# Reading a minibinder–cupin interface through its variants

The target is a cupin from an unclassified Virgibacillus, possibly one domain of the full protein.

Target sequence: MQRFSVSKEKKITQYDSDFYLSKIVNKASQLHIAWMRIEAGGSVGYHEAVAPQLLLIVEGKGTVLGKENIKYEVTQGDAVLWEKGEGHETVSEHGLTAIVIEGEHIDLTTISMLNKD

Starting binder: SFSIYLVVLGVLIFSEDSKTALVVPRDGKITKEAVRAIFGPDAKVQIVYASDKSDEELQRVIEEFVKESN

The predicted pose of the binder on its target:
Amino acid sequence: MQRFSVSKEKKITQYDSDFYLSKIVNKASQLHIAWMRIEAGGSVGYHEAVAPQLLLIVEGKGTVLGKENIKYEVTQGDAVLWEKGEGHETVSEHGLTAIVIEGEHIDLTTISMLNKD
Amino acid sequence: SFSIYLVVLGVLIFSEDSKTALVVPRDGKITKEAVRAIFGPDAKVQIVYASDKSDEELQRVIEEFVKESN
Repeated sequence: MQRFSVSKEKKITQYDSDFYLSKIVNKASQLHIAWMRIEAGGSVGYHEAVAPQLLLIVEGKGTVLGKENIKYEVTQGDAVLWEKGEGHETVSEHGLTAIVIEGEHIDLTTISMLNKD
Repeated sequence: SFSIYLVVLGVLIFSEDSKTALVVPRDGKITKEAVRAIFGPDAKVQIVYASDKSDEELQRVIEEFVKESN
């Protein structure tokens, strides 16, 4: 399991807008993309990834687990990559919203890797 | 091929092949003109606010975008 923390890269204020834009996936193809919400006290129970899987936390926080069987906290702007066949779990005491990206080739060279020990 | 971005409590998905963008922010101030300034004047932009939609509807919007843009 690899963990990433996304820094706010650019604030966009042109054309009556006001938002931050941060590139996560530089290039990928043949993807499945899912909008996922975990209710407070909920989880996505332990199962094996059928393909490389990126979990991008867009709101809230939770705890993730991979093959090392070590729990790590994740919050908004964090991302987690699980390998094909890796057993994994996500739990959220207070709820979270995430984007799940699955595919054989996910290029993450544009985001800063965060080693969260 | 797709590129994916984090925006204010949401996501932006851009298809390079079709030059289309799907923007799913929770709320906030995002305009099609601002997105085109980033991705090009020819980009076709769809903005869907997550605060206005059910999770099931958002999933359908994302799935249709990926399917149509492949």

Every structure and verdict here comes from computation, with nothing measured at the bench.

## Variant 1: E33S and L58F

The binder's helical residues E33 and L58 rested against target Y15 and W35, respectively. Changing them to serine and phenylalanine had a strongly negative predicted effect. Both kept their partners, but binder L6 lost target L56 and V58, and binder L9 lost target E59. The larger ring may have shifted the fit, though neither change was tested alone.

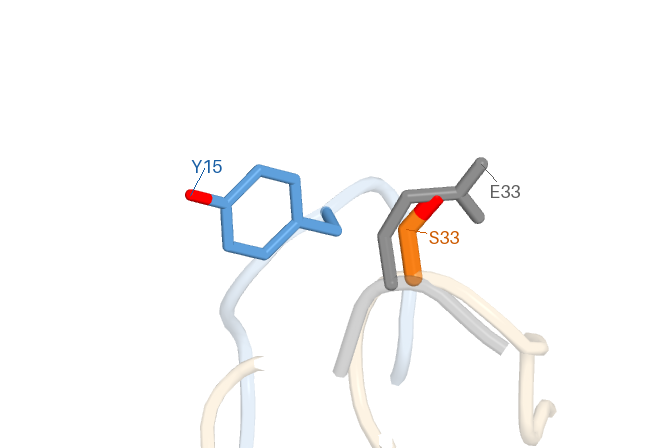
E33S beside target Y15, with the old side chain gray, the new one orange and target residues blue. Each close-up shows one of several predicted models, with close polar atoms joined by dashes; the text goes by what most predictions agree on, which may be fewer bonds.

## Variant 2: S1D and I4L

Binder S1 touched target K27. I4, in the binder's first strand, made backbone hydrogen bonds with target I24 and V25 and packed against V25 and I101. With aspartate and leucine in their places, the variant came out behind in the prediction. D1 added a salt bridge to K27 and L4 kept the old contacts, while binder L6 lost target L56. These small differences do not clearly explain the decline.

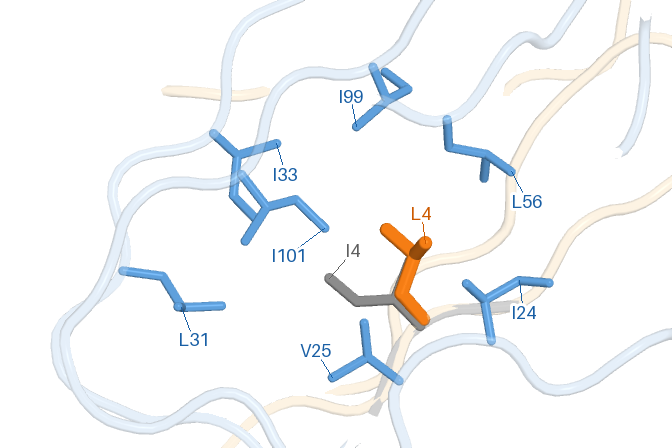
I4L among target I24, V25, L31 and I101.

## Variant 3: L6P and E63L

Binder L6 hydrogen-bonded through its backbone to target S22 and lay against I24, L56 and V58, whereas E63 only grazed target H32. The proline and leucine variant was far inferior by the score, and no reliable complex emerged. Proline lacks a backbone NH and distorts strands, making L6P the likelier cause.

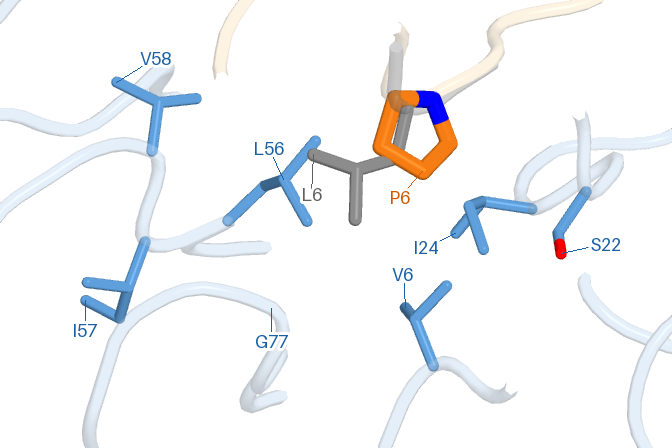
L6P near target S22, I24, L56 and V58.

## Variant 4: K29E and I62Y

Binder loop residue K29 formed a salt bridge with target D16, touched S17 and bonded to the backbone of D18. Helical I62 contacted target I33 and W35. Predicted affinity fell sharply with glutamate and tyrosine there. E29 kept only the backbone bond, and its charge probably suited this acidic loop poorly. Y62 additionally reached target I99, but binder V24 lost W35, so crowding may also have contributed.

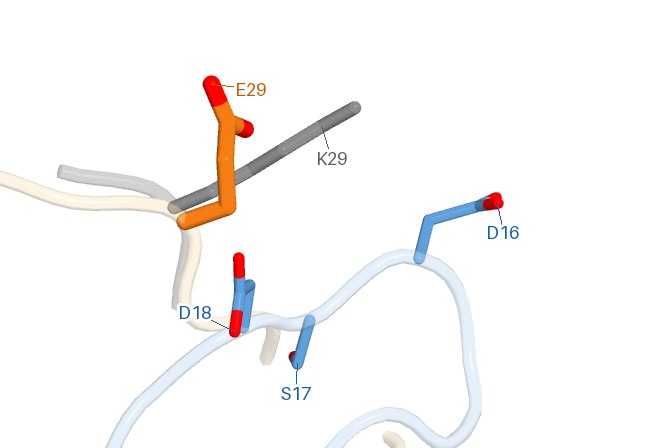
K29E facing target D16, S17 and D18.

## Variant 5: G10A and A34F

Both binder positions were small: G10 barely reached target V58, and A34 lay at the edge of contact with target residues including Y15 and F19. Enlarging them to alanine and phenylalanine left the variant far behind in the prediction, without a dependable binding arrangement. Light contact need not mean spare room, and either change could have caused crowding.

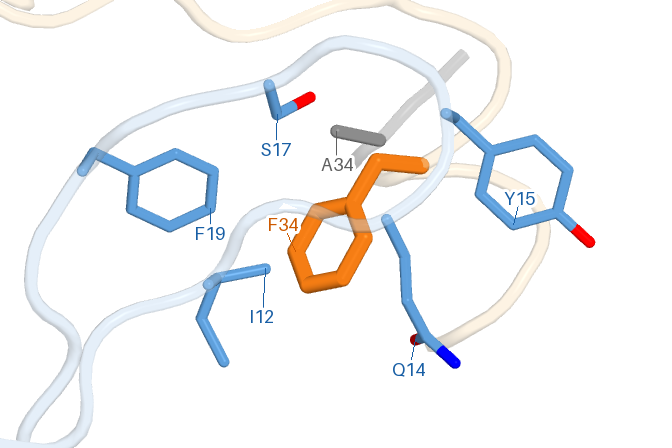
A34F near target I12, Q14, Y15, S17 and F19.

## Variant 6: F2G and I4L

Binder F2 paired its backbone with target A28, and I4 did so with target I24 and V25. The predicted effect of glycine and leucine was strongly negative. L4 held its contacts, but G2 lost the A28 bond, binder S1 left target K27, and binder L6 left target L56 and V58. Flexible glycine plausibly frayed the strand's end.

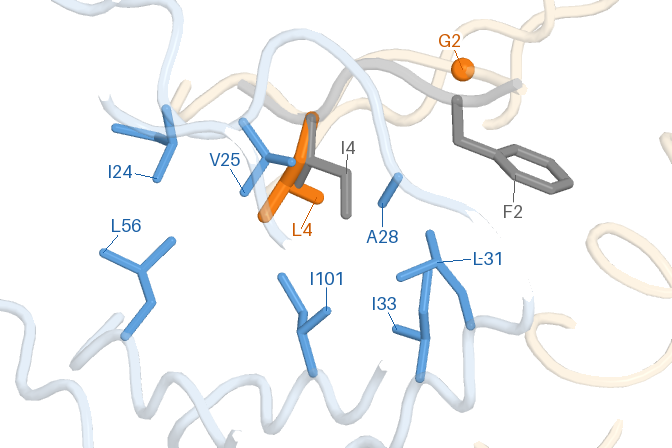
I4L and F2G beside target I24, V25, A28 and I101.

## Variant 7: G10D and K29P

Aspartate replaced binder G10, which skimmed target V58, and proline replaced K29, the partner of target D16, S17 and D18. This pair was markedly inferior by the score. D10 found no stable partner, and P29 retained only the D18 backbone bond. As in variant 4, losing the D16 salt bridge accompanied a steep decline, though a charge near hydrophobic V58 may also have been costly.

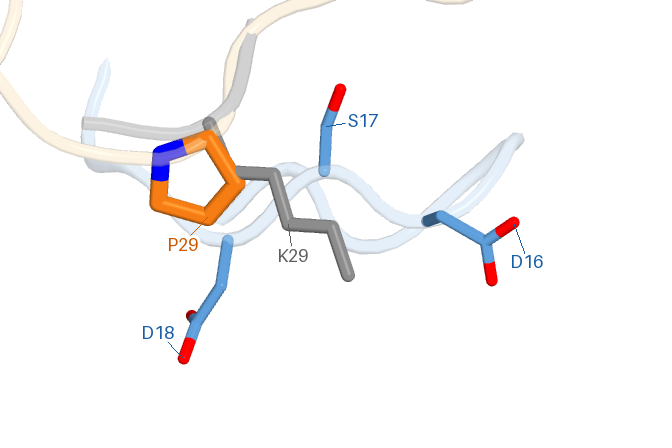
K29P beside target D16, S17 and D18.

## Variant 8: D55P and Q59E

In the binder's second helix, D55 hydrogen-bonded to target W35 and formed a salt bridge with R37. Q59 bonded to the backbone of target I33 and W35 and touched A34. With proline and glutamate, predicted affinity fell. P55 merely touched R37, and E59 only A34. The lost polar bonds are a likely explanation: proline has no polar side chain, and glutamate lacks glutamine's hydrogen-bond donor.

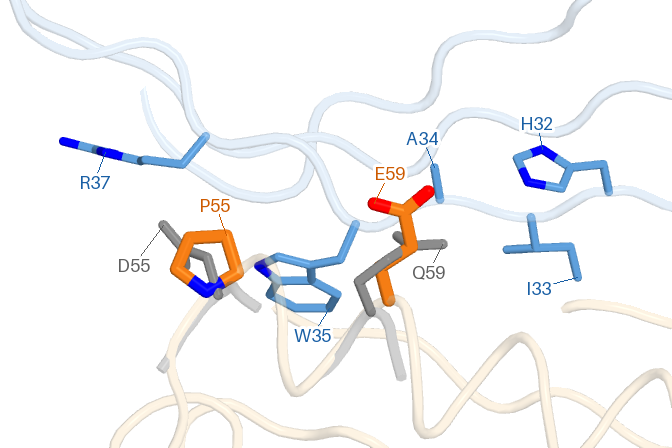
Q59E and D55P along target I33, A34, W35 and R37.

## Variant 9: L6P and I13L

Binder L6, paired with target S22 and packed against I24, L56 and V58, became proline, while I13, which touched target I33, became leucine. The variant came out far behind, with no trustworthy predicted complex. Both L6P variants behaved this way despite different accompanying changes, strengthening the inference that proline disrupted strand pairing.

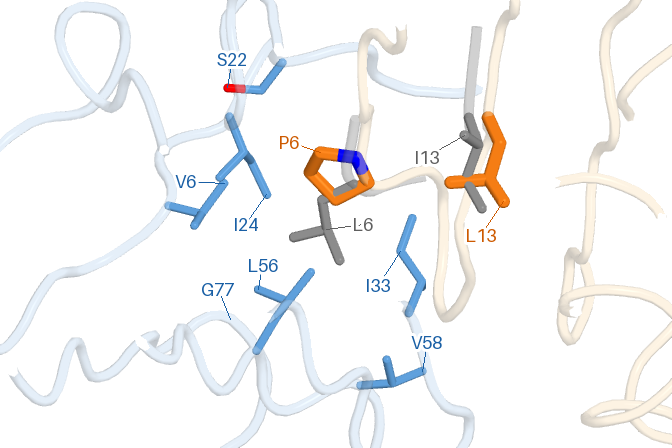
L6P and I13L near target S22, I24, I33 and L56.

## Variant 10: I4R and A34V

Arginine replaced binder I4, which packed against target V25 and I101, and valine replaced A34, which brushed the target around Y15 and F19. Predicted affinity dropped steeply, and the binder could not be placed with confidence. Burying a charge among hydrophobic residues was probably unfavorable, although valine may also have crowded position 34.

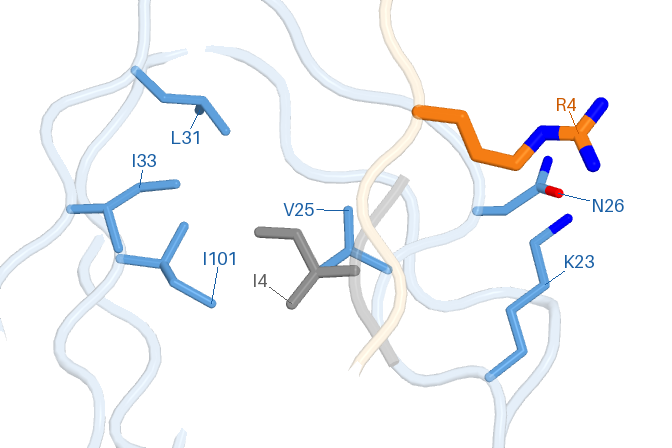
I4R, laid onto the earlier design's pose, near target V25, L31 and I101.

## Variant 11: V8G and I38E

Binder loop residue V8 touched target F19, and helical I38 touched target I12 and L21. With glycine and glutamate, the variant was superior by the score and became the incumbent. G8 made backbone hydrogen bonds to target Y20 and Q76. E38 kept the old contacts and added a salt bridge to target K10. Glycine's flexibility may have let the loop extend the strand pairing, while glutamate supplied a complementary charge. Their separate contributions remained unknown.

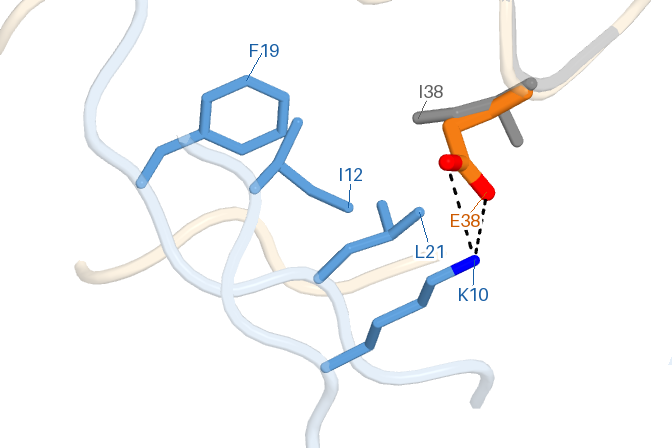
I38E beside target K10, I12, F19 and L21.

## Variant 12: I4L and E33K

On the new incumbent, binder I4 packed against target V25 and I101, and E33 against target Y15. Leucine and lysine left predicted affinity essentially unchanged, so the incumbent stayed. L4 added side-chain contact with target I24, and K33 still touched Y15. Tolerance of the charge reversal suggests that this contact did not require an acid.

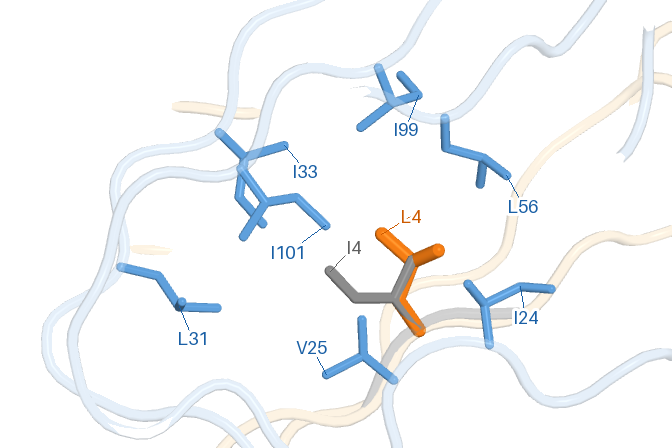
I4L surrounded by target I24, V25, L56 and I101.

## Variant 13: S1D and I4L

The changes from variant 2 were applied to the incumbent, where binder S1 touched target K27 and I4 touched target V25 and I101. The predicted effect was positive, and this became the incumbent, retaining V8G and I38E. D1 touched K27 without a salt bridge, while L4 also packed against target I24. That packing may have helped, but it also appeared in variant 12 without a gain. The same pair had lost on the starting binder, so its value apparently depended on the background.

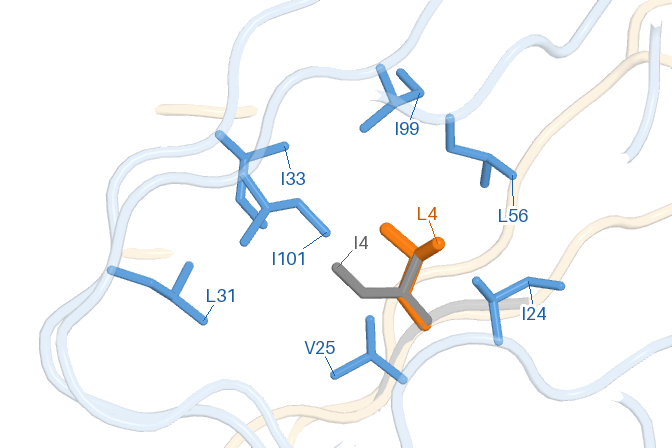
I4L next to target I24, V25, I99 and I101.

## Variant 14: F2L and L9I

In the incumbent, binder F2 paired with target A28 and packed against L31, while L9 contacted target E59 and Q76. The leucine and isoleucine variant came out behind in the prediction. L2 kept the backbone bond but lost L31, and I9 only grazed target V58 and E59. Both changes preserved hydrophobicity, so reach and shape probably mattered.

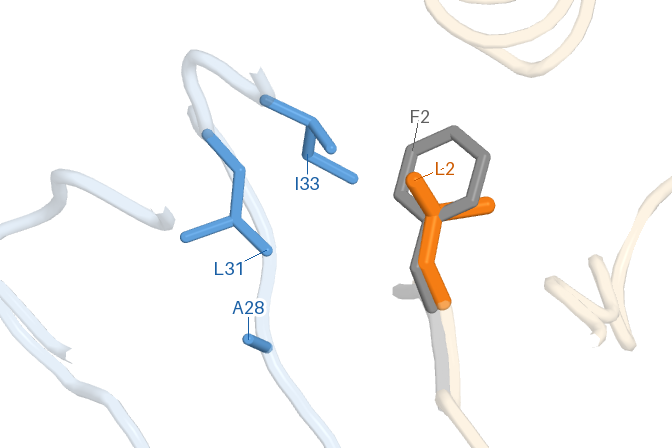
F2L near target A28, L31 and I33.

## Variant 15: L4M and I62L

Methionine replaced binder L4, which lay against target I24, V25 and I101, and leucine replaced I62, which lay against target I33 and W35. The result was inferior by the score. Both positions kept their partners, although binder L6 traded target I24 for V6. The contacts offer no clear explanation.

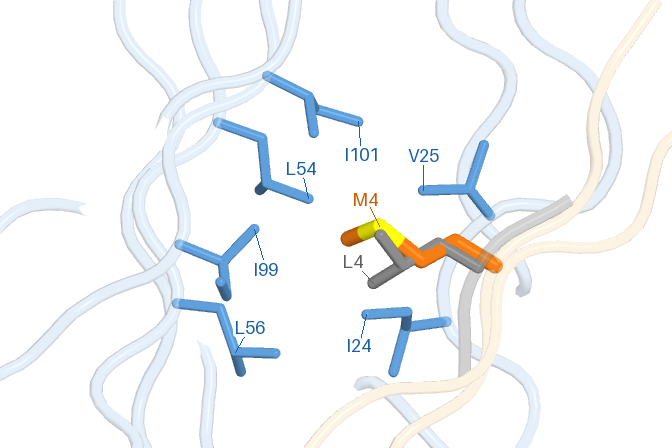
L4M among target I24, V25, L56 and I101.

## Variant 16: L4W and A34L

Binder L4 packed against target I24, V25 and I101, and A34 against target F19. With tryptophan and leucine, predicted affinity fell substantially. W4 lost side-chain contact with I24 but reached target L31, I33 and I99, while L34 added target Q14 and Y15. Meanwhile binder F2 lost L31 and binder I13 lost I33, suggesting that the large ring displaced existing packing.

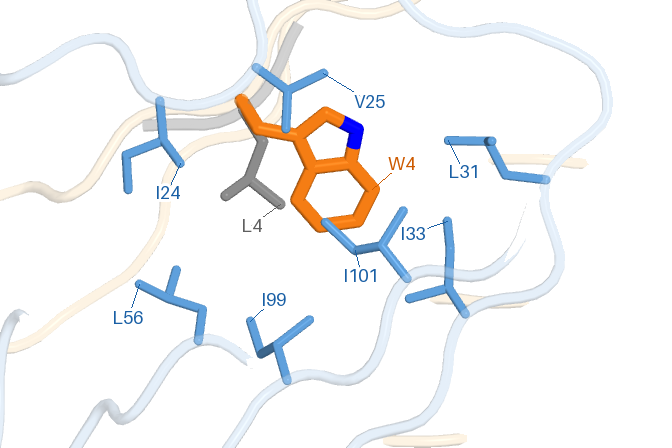
L4W amid target V25, L31, I33, I99 and I101.

## Variant 17: L4Y and E33I

Binder L4, against target I24, V25 and I101, became tyrosine, and E33, against target Y15, became isoleucine. The predicted effect was strongly negative. Binder I33 still touched Y15. Y4 exchanged packing on target I24 for L31 and I33, while binder F2 lost target L31 and binder V66 lost target I33. The resemblance to L4W suggests that aromatics competed with their neighbors here, although E33I may have contributed.

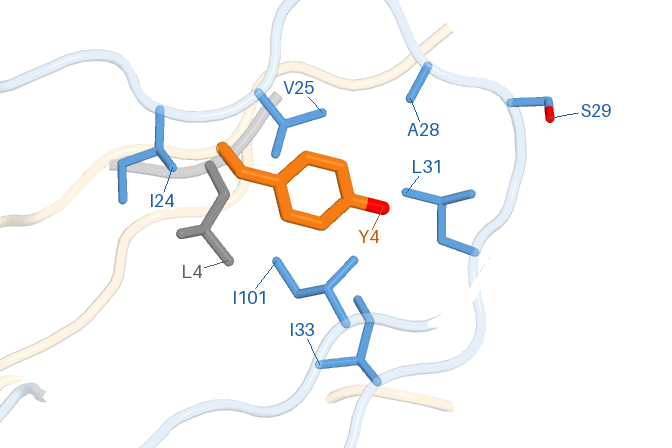
L4Y near target V25, L31, I33 and I101.

## The resulting design

Variant 13 was the best overall, carrying S1D, I4L, V8G and I38E. It was superior to the start by the score, and its interface was confidently predicted.

Final binder: DFSLYLVGLGVLIFSEDSKTALVVPRDGKITKEAVRAEFGPDAKVQIVYASDKSDEELQRVIEEFVKESN

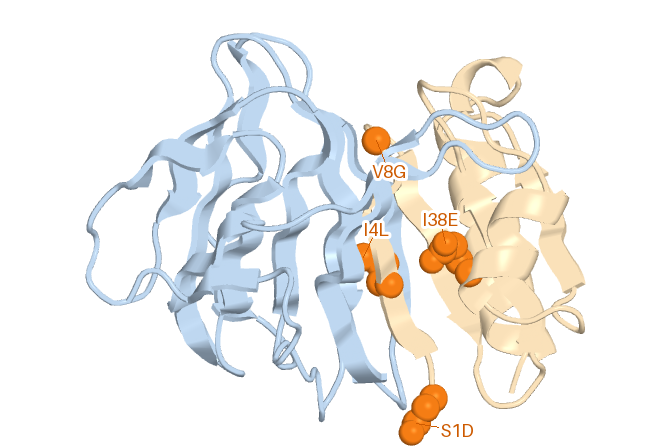
The final complex, with the target pale blue, the binder pale orange and changed side chains shown as orange spheres.

## What this target wants from a binder

The predictions favor a binder strand that pairs with the target backbone at Y20, S22, I24, V25 and A28. Along it, they favor phenylalanine at binder position 2, leucine or isoleucine at 4, and leucine at 6 and 9, with a flexible glycine at 8.

Around that strand, the favored design matches charges: binder K29 with target D16, E38 with target K10, D55 with target R37, and R26 with target E59. Binder Q59 bonds to the target backbone, while V24, L58 and I62 pack against target W35.

Because changes came in pairs, the cautions are inferences. The predictions argue against proline at binder position 6, charged or aromatic residues at 4, enlarging G10 or A34, and giving up the polar bonds of K29, D55 and Q59. They favor side chains that fit without displacing their neighbors' contacts.